Designing a minibinder against ribosomal protein uL22

A phenylalanine stands out from a helix of the target, the large ribosomal subunit protein uL22 from Spirochaetota, offering an oily ring on a surface rich in lysine and arginine. The binder is a helical protein of 82 residues. All structures and binding outcomes here come from computation, and none has been checked by experiment.

Target sequence: MEAKKGYKAFAKNLPMSPFKIRPIADNIRRKPYSEAIAILENLPNKGAKFLKKVIQSAAANALNQNNMLDEDSLYIKELMVDGGPIQKRMWPRSRGRADRLLKRSSHISVVVEEIGAGE

Starting binder: MSSLEYYEKVTARMKAALEKNLDALFDLVRELAQDPVFRAYAKKMGGGVSELLGDFLYDALYGREFSEEEQAKFDALVEELQ

Structure prediction before any mutation:
Amino acid sequence: MEAKKGYKAFAKNLPMSPFKIRPIADNIRRKPYSEAIAILENLPNKGAKFLKKVIQSAAANALNQNNMLDEDSLYIKELMVDGGPIQKRMWPRSRGRADRLLKRSSHISVVVEEIGAGE
Amino acid sequence: MSSLEYYEKVTARMKAALEKNLDALFDLVRELAQDPVFRAYAKKMGGGVSELLGDFLYDALYGREFSEEEQAKFDALVEELQ
């Protein structure tokens, strides 16, 4: 549940551990939109691509709902990376042992807000 | 050091350890489990130490076949981390 202001986007069931995405999210949380996008574009990580897409969606929603906005007027107010459903493990099978190592998935929630808007 | 820089540092340490042998990787995992810096990092990332170590191990060991001896060592490690 999000009790948030601003313009939102979500991505669910991304095939990547939240532990891989969260460190990247920390680099861009609370930054201006254009700066966040520039940071993400310069990272080779697949997690950066997931974050970029969700953040771009939030900005697109903002511009669609208020045509007086531009991307330079937005910042990343909130960025949450939650654990999704556990996927099947990819465990070496030499002895038939399974499921000690889990493949995790993620959900990303983004709120962008106009710089200086306050509550 | 940023959270991403630290994550990549641990990844590189795991890779280097595994290049030596499986025992070196497991010893590194035991070291990290008790390392105050790593434990604080796990808390910052919103997970438990064992969960984060499991995530690193998944990436390092993906697709690797274990011998009976290697499987026993891995099972022992998992029990130690529980």
């Amino acid at each position: 549940m999000e009790a948030k202001k601003g313009y939102k986007a979500f991505a669910k069931n991304l095939p990547m551990s939240p532990f891989k995405i969260r460190p990247i999210a920390d680099n861009i949380r609370r930054k201006p939109y254009s700066e966040a996008i520039a940071i993400l574009e310069n990272l080779p990580n697949k997690g950066a691509k997931f974050l970029k897409k969700v953040i771009q969606s939030a900005a697109a929603n903002a511009l669609n709902q208020n045509n007086m906005l531009d991307e330079d007027s937005l910042y990343i107010k909130e960025l949450m990376v939650d654990g999704g459903p556990i996927q099947k493990r990819m465990w070496p099978r030499s002895r038939g042992r399974a499921d000690r190592l889990l493949k995790r998935s993620s959900h990303i929630s983004v709120v962008v807000e106009e710089i200086g808007a306050g509550e | 050091m940023s959270s991403l820089e630290y994550y990549e540092k641990v990844t590189a340490r795991m890779k280097a350890a595994l290049e030596k042998n499986l025992d070196a990787l497991f010893d590194l995992v035991r070291e990290l489990a008790q390392d105050p810096v790593f434990r604080a990092y796990a808390k910052k990332m919103g997970g438990g130490v064992s969960e984060l170590l499991g995530d690193f191990l998944y990436d390092a060991l993906y697709g690797r076949e274990f011998s009976e001896e290697e499987q026993a060592k891995f099972d022992a490690l998992v029990e130690e981390l529980q």

At the start, binder helices 1 and 3 and the beginning of helix 4 gather around target F19 and P23. Further along, helices 4 and 5 meet a second patch, around target W91 and L101. Each mutant is made from the running best and compared with it.

Our model estimates that L4->F with Y41->W greatly diminishes binding. No reliable complex emerges. In helix 1, L4 lies against target P23, I24 and L43, while Y41 in helix 3 only grazes P23. Larger rings may crowd this area, but either mutation could be responsible.

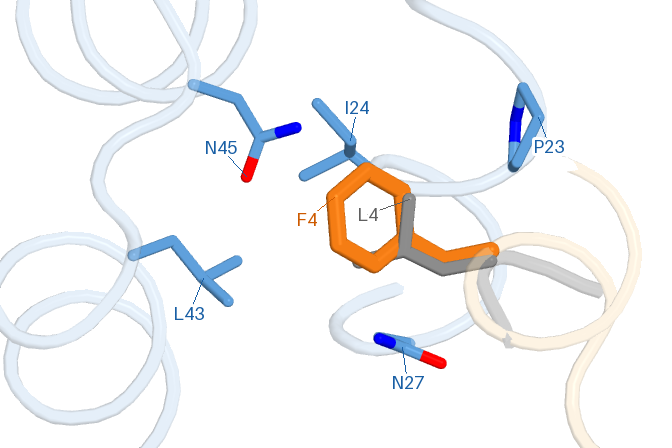
L4->F laid onto the earlier pose near target P23, I24 and L43, with the old side chain gray, the new one orange and target residues blue. The close-ups each come from a single predicted structure, whose polar contacts are dashed; the description keeps to bonds found in a majority of the models.

Basically, Y58->K with D75->G pushes predicted binding downward. In helix 4, the Y58 ring covers target L101, L102 and K103, whereas lysine reaches M90 and hydrogen-bonds to the L102 backbone. Glycine in helix 5 gives up the salt bridge from D75 to target R97. New contacts elsewhere, including binder L81 with target W91, apparently fail to compensate.

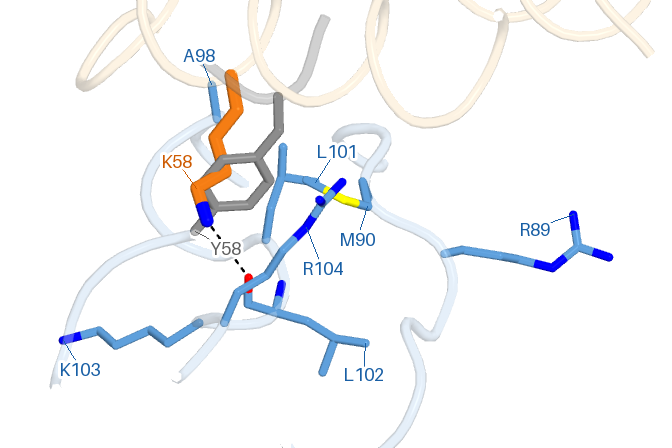
Y58->K beside target M90, L101, L102 and K103.

For the mutant with K44->L and Y58->F, the expected strength of binding shrinks sharply. The model cannot place it with confidence. Leucine removes a positive charge in helix 3 that brushes target D26, and phenylalanine removes the Y58 hydroxyl while keeping the ring. Their effects cannot be separated.

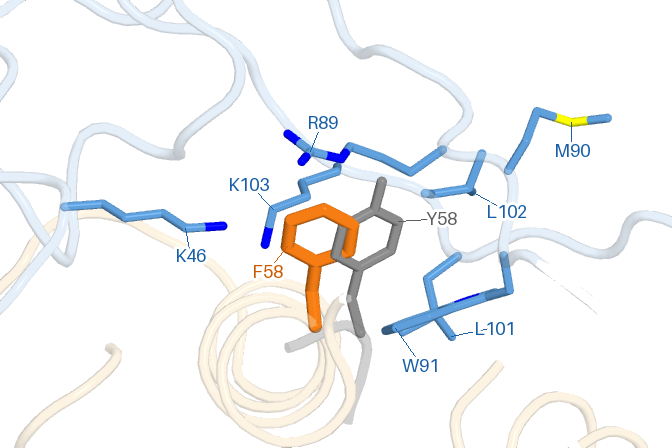
Y58->F near target W91, L101, L102 and K103.

Should L52->R be made, recognition of the target is predicted to deteriorate severely. Again there is no dependable pose. L52, in helix 4, rests against target F19, so arginine probably spoils a nonpolar contact while bringing positive charge near target R104.

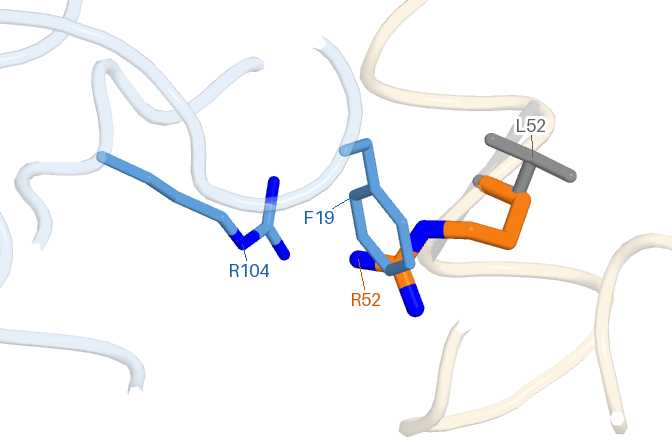
L52->R laid onto the earlier pose, with target F19 and R104.

The combination of D55->T and F66->L seems to hurt predicted binding. In helix 4, D55 hydrogen-bonds to target S17, touches F19 and forms a salt bridge with R104. Threonine lies against F19 and K20 but makes neither polar link. In the following loop, leucine loses the hold F66 has on target W91. Either loss could matter.

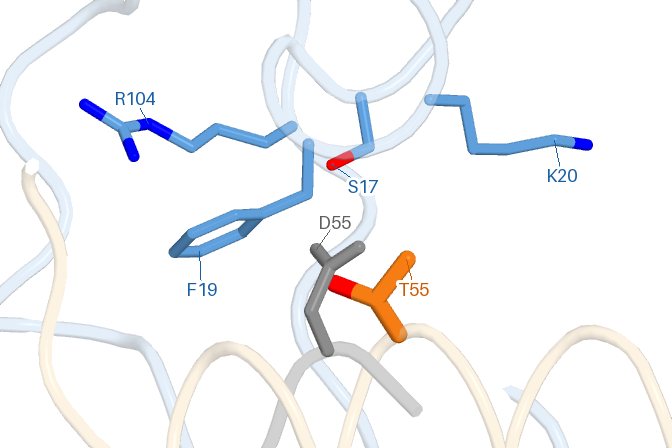
D55->T among target S17, F19, K20 and R104.

The model estimates that S2->T with V37->E boosts binding. Near the binder's N terminus, threonine skims target N27 just as serine does, and position 37 in helix 3 has no lasting contact in either form. Binder E8 gains a hydrogen bond to target N45. Added negative charge may suit this basic target, but the direct contacts do not explain the gain. Both mutations enter the running best.

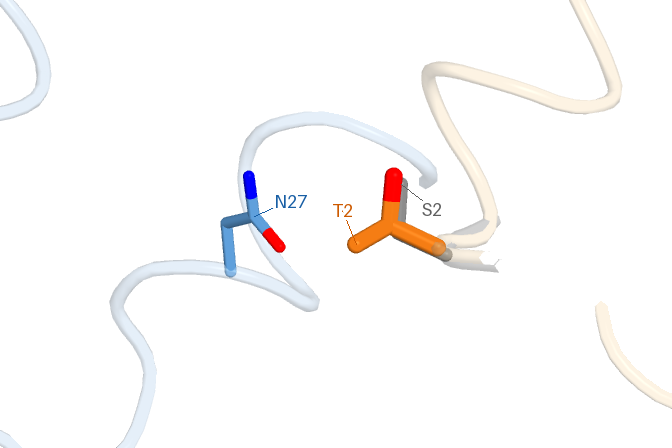
S2->T next to target N27.

Basically, D75->L moves computed binding downward. In the running best, D75 pairs with both R97 and R100 of the target, while uncharged leucine merely brushes P92. The binder shifts, with L57 and F74 leaving target L101 and V78 leaving R100. Binder E65 and E68 find new salt bridges, yet the result suggests that the aspartate helps hold this end in a better position.

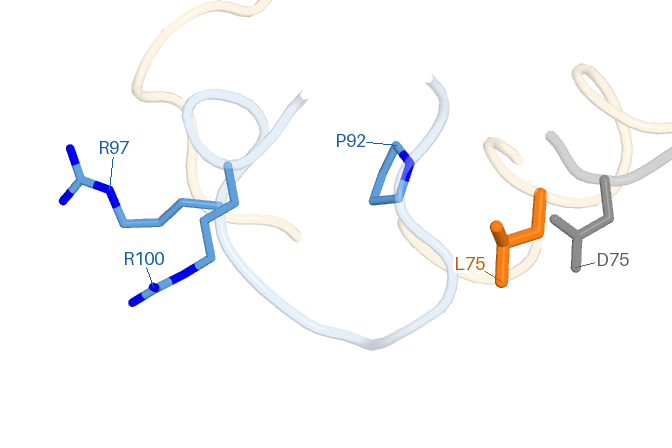
D75->L with target P92, R97 and R100.

For the mutant with K44->F and F74->Y, predicted binding falls steeply. No trustworthy arrangement is found. F74, in helix 5, lies against target W91 and L101, where an added hydroxyl may be costly to bury. Position 44 also loses its charge near target D26, so the cause stays open.

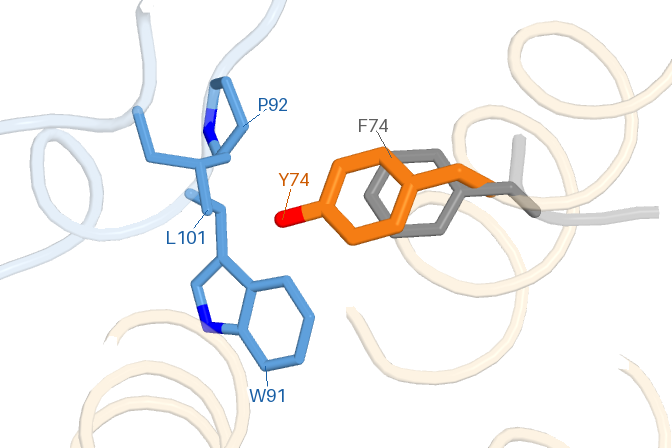
F74->Y beside target W91, P92 and L101.

Should K44->R be made, recognition of the target is expected to improve. The contacts do not show why: lysine grazes target D26, arginine has no persistent partner, and the hydrogen bond from binder E8 to target N45 disappears. The positive charge is preserved, and R44 joins the running best.

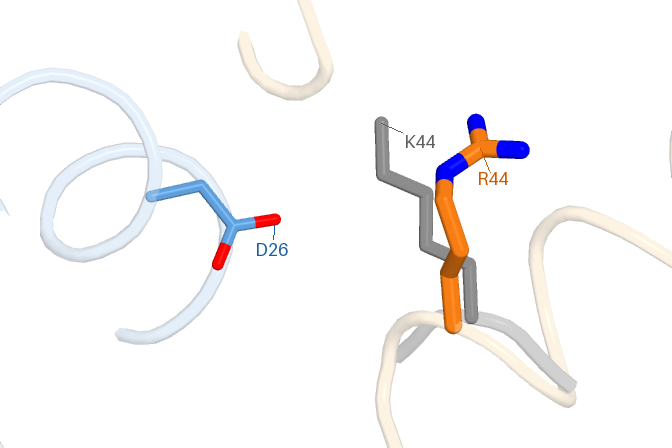
K44->R near target D26.

The E8->K mutation seems to hurt badly in the prediction. In helix 1, glutamate lightly touches target N45, and lysine brushes L43 instead. The binder moves, and although its E51 gains a salt bridge with target R104, its L61 and F66 both leave target W91. Reversing a charge against a basic target may be enough to disturb the distant patch.

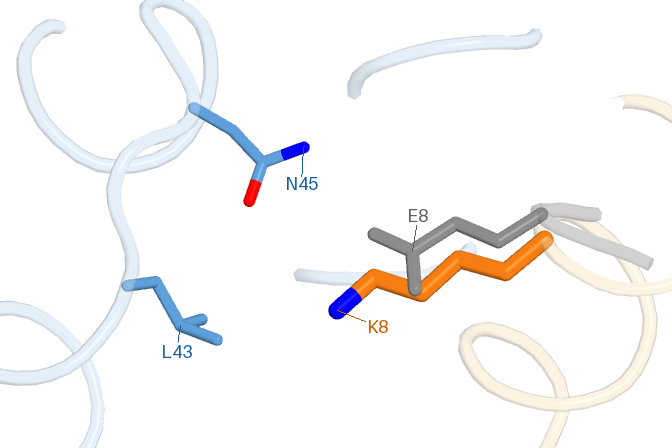
E8->K with target L43 and N45.

Our model estimates that L4->Y with D75->V strongly diminishes binding. Tyrosine keeps leucine's contacts with target P23, I24 and L43 and adds a hydrogen bond to N45. Position 75, which by now has no stable partner, finds none as valine. Elsewhere, binder F74 gains target W91 and Y58 loses L102. Extra bulk or lost negative charge may be the cost, but the contacts do not settle it.

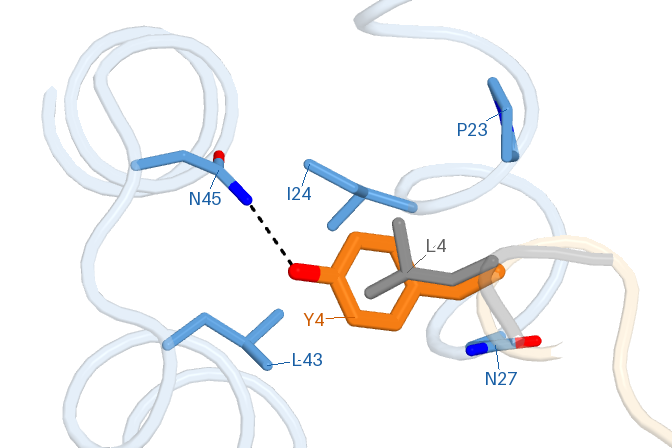
L4->Y among target P23, I24, L43 and N45.

Basically, L52->Y drives predicted binding far downward. Tyrosine still meets target F19, but the binder shifts, taking its D55 off F19 and its F66 off W91. New salt bridges to target K20, K103 and R104 do not rescue it. The ring probably fits poorly in leucine's space.

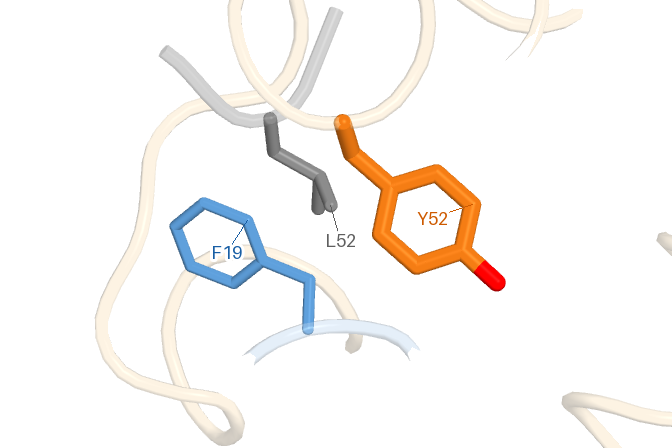
L52->Y against target F19.

For the L52->F mutant, the computed strength of binding shrinks greatly. Phenylalanine also reaches target F19, but binder D55 again loses that ring and Y58 loses L102, despite new salt bridges to target K103 and R100. With no hydroxyl to blame, the likely trouble with aromatics here is size or shape.

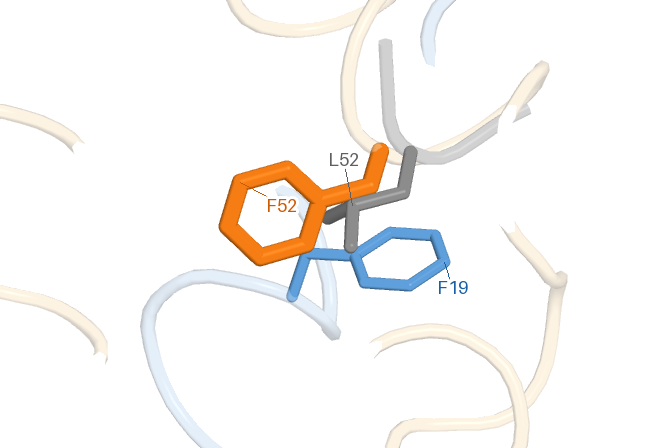
L52->F against target F19.

Should L52->F and L61->Y be made together, recognition is predicted to deteriorate severely. The new rings keep the leucines' partners, target F19 and W91 respectively, but binder M45 leaves F19 and Y58 leaves L102. Since L52->F is already very damaging alone, this says little about tyrosine at position 61 in helix 4.

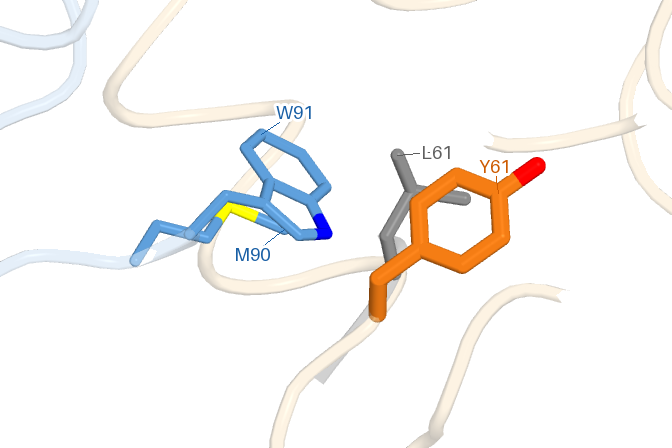
L61->Y by target M90 and W91, with the old binder laid onto the new pose.

The V78->W mutation seems to help predicted binding. In helix 5, valine touches only target R100, while tryptophan spans R100 and L101. A broad indole is well suited to lying along an arginine and a leucine, which plausibly outweighs the contact lost between binder M45 and target F19. W78 is carried into the running best.

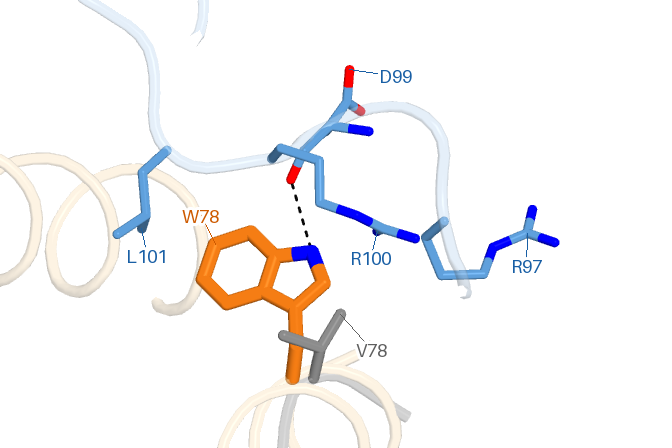
V78->W beside target R100 and L101.

The model estimates that M1->P with N21->D leaves binding about the same. Both positions lie in binder loops and have no sustained contact with the target before or after. The running best is retained.

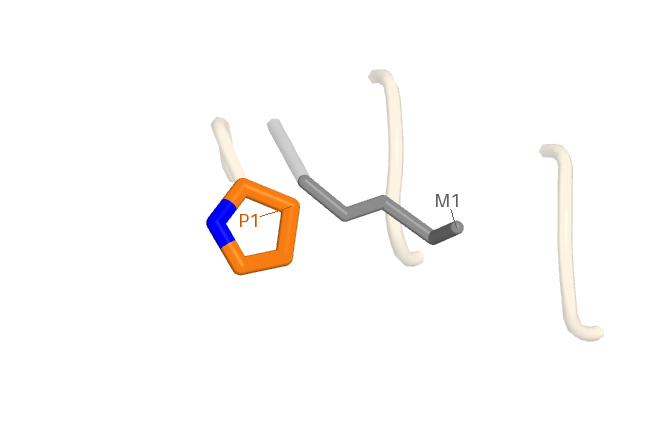
M1->P, with no target residue close enough to draw.

Basically, G48->T moves predicted binding almost nowhere. Neither glycine nor threonine in this binder loop engages the target. The salt bridge between binder D55 and target R104 drops out at little apparent cost, and the mutation is not kept.

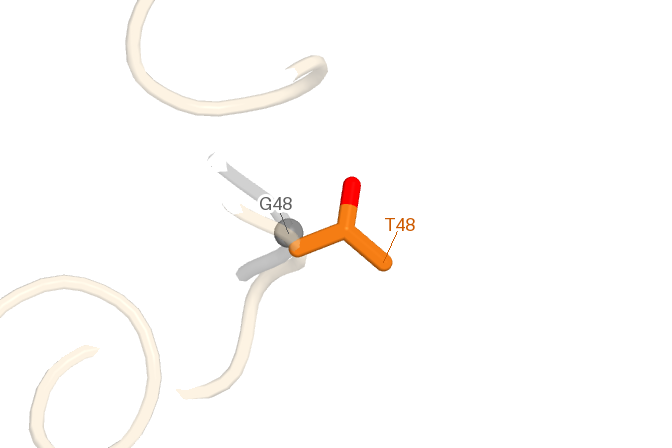
G48->T, with no target residue near enough to show.

The best design overall carries S2->T, V37->E, K44->R and V78->W. It is predicted to bind far better than the starting binder, with a confidently modelled interface.

Final binder: MTSLEYYEKVTARMKAALEKNLDALFDLVRELAQDPEFRAYAKRMGGGVSELLGDFLYDALYGREFSEEEQAKFDALWEELQ

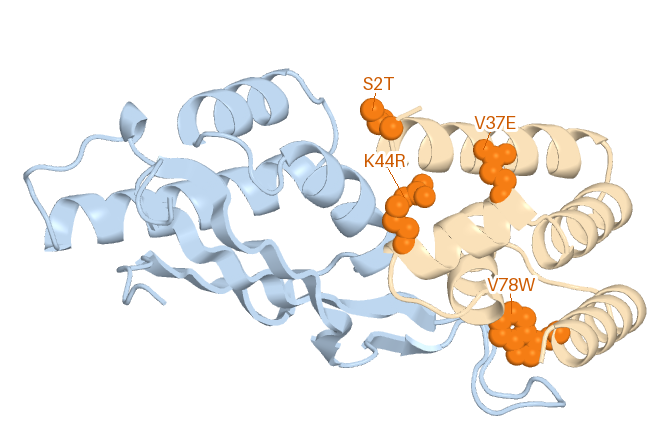
The final complex, with the target pale blue, the binder pale orange and the side chains that differ from the start as orange spheres.

The predictions favor a binder that covers both nonpolar patches of this target. At target F19, the clearest preference is for leucine at binder position 52, where arginine, tyrosine and phenylalanine all do far worse. Around target P23, binder L4, Y7 and M45 provide nonpolar surface, with hydrogen bonds from S3 to target D26 and from the M45 backbone to R22. Rings at position 4 fare badly, though they are only tested alongside other mutations.

At the second patch, binder L57, Y58, F74 and W78 surround target L101, and L61 meets W91. Position 78 is where the predictions reward a large aromatic side chain. Y58 and F74 look worth keeping, although neither is changed alone.

For the basic surface around these patches, the predictions favor keeping acids: binder D55 by target S17 and R104, D59 by K20, and also E8 and D75, whose direct contacts come and go. Arginine is preferred to lysine at position 44, for reasons the contacts leave unclear. The things to avoid are bulk or charge at position 52, charge reversal at position 8, and trading the fit at F19 or W91 for extra salt bridges.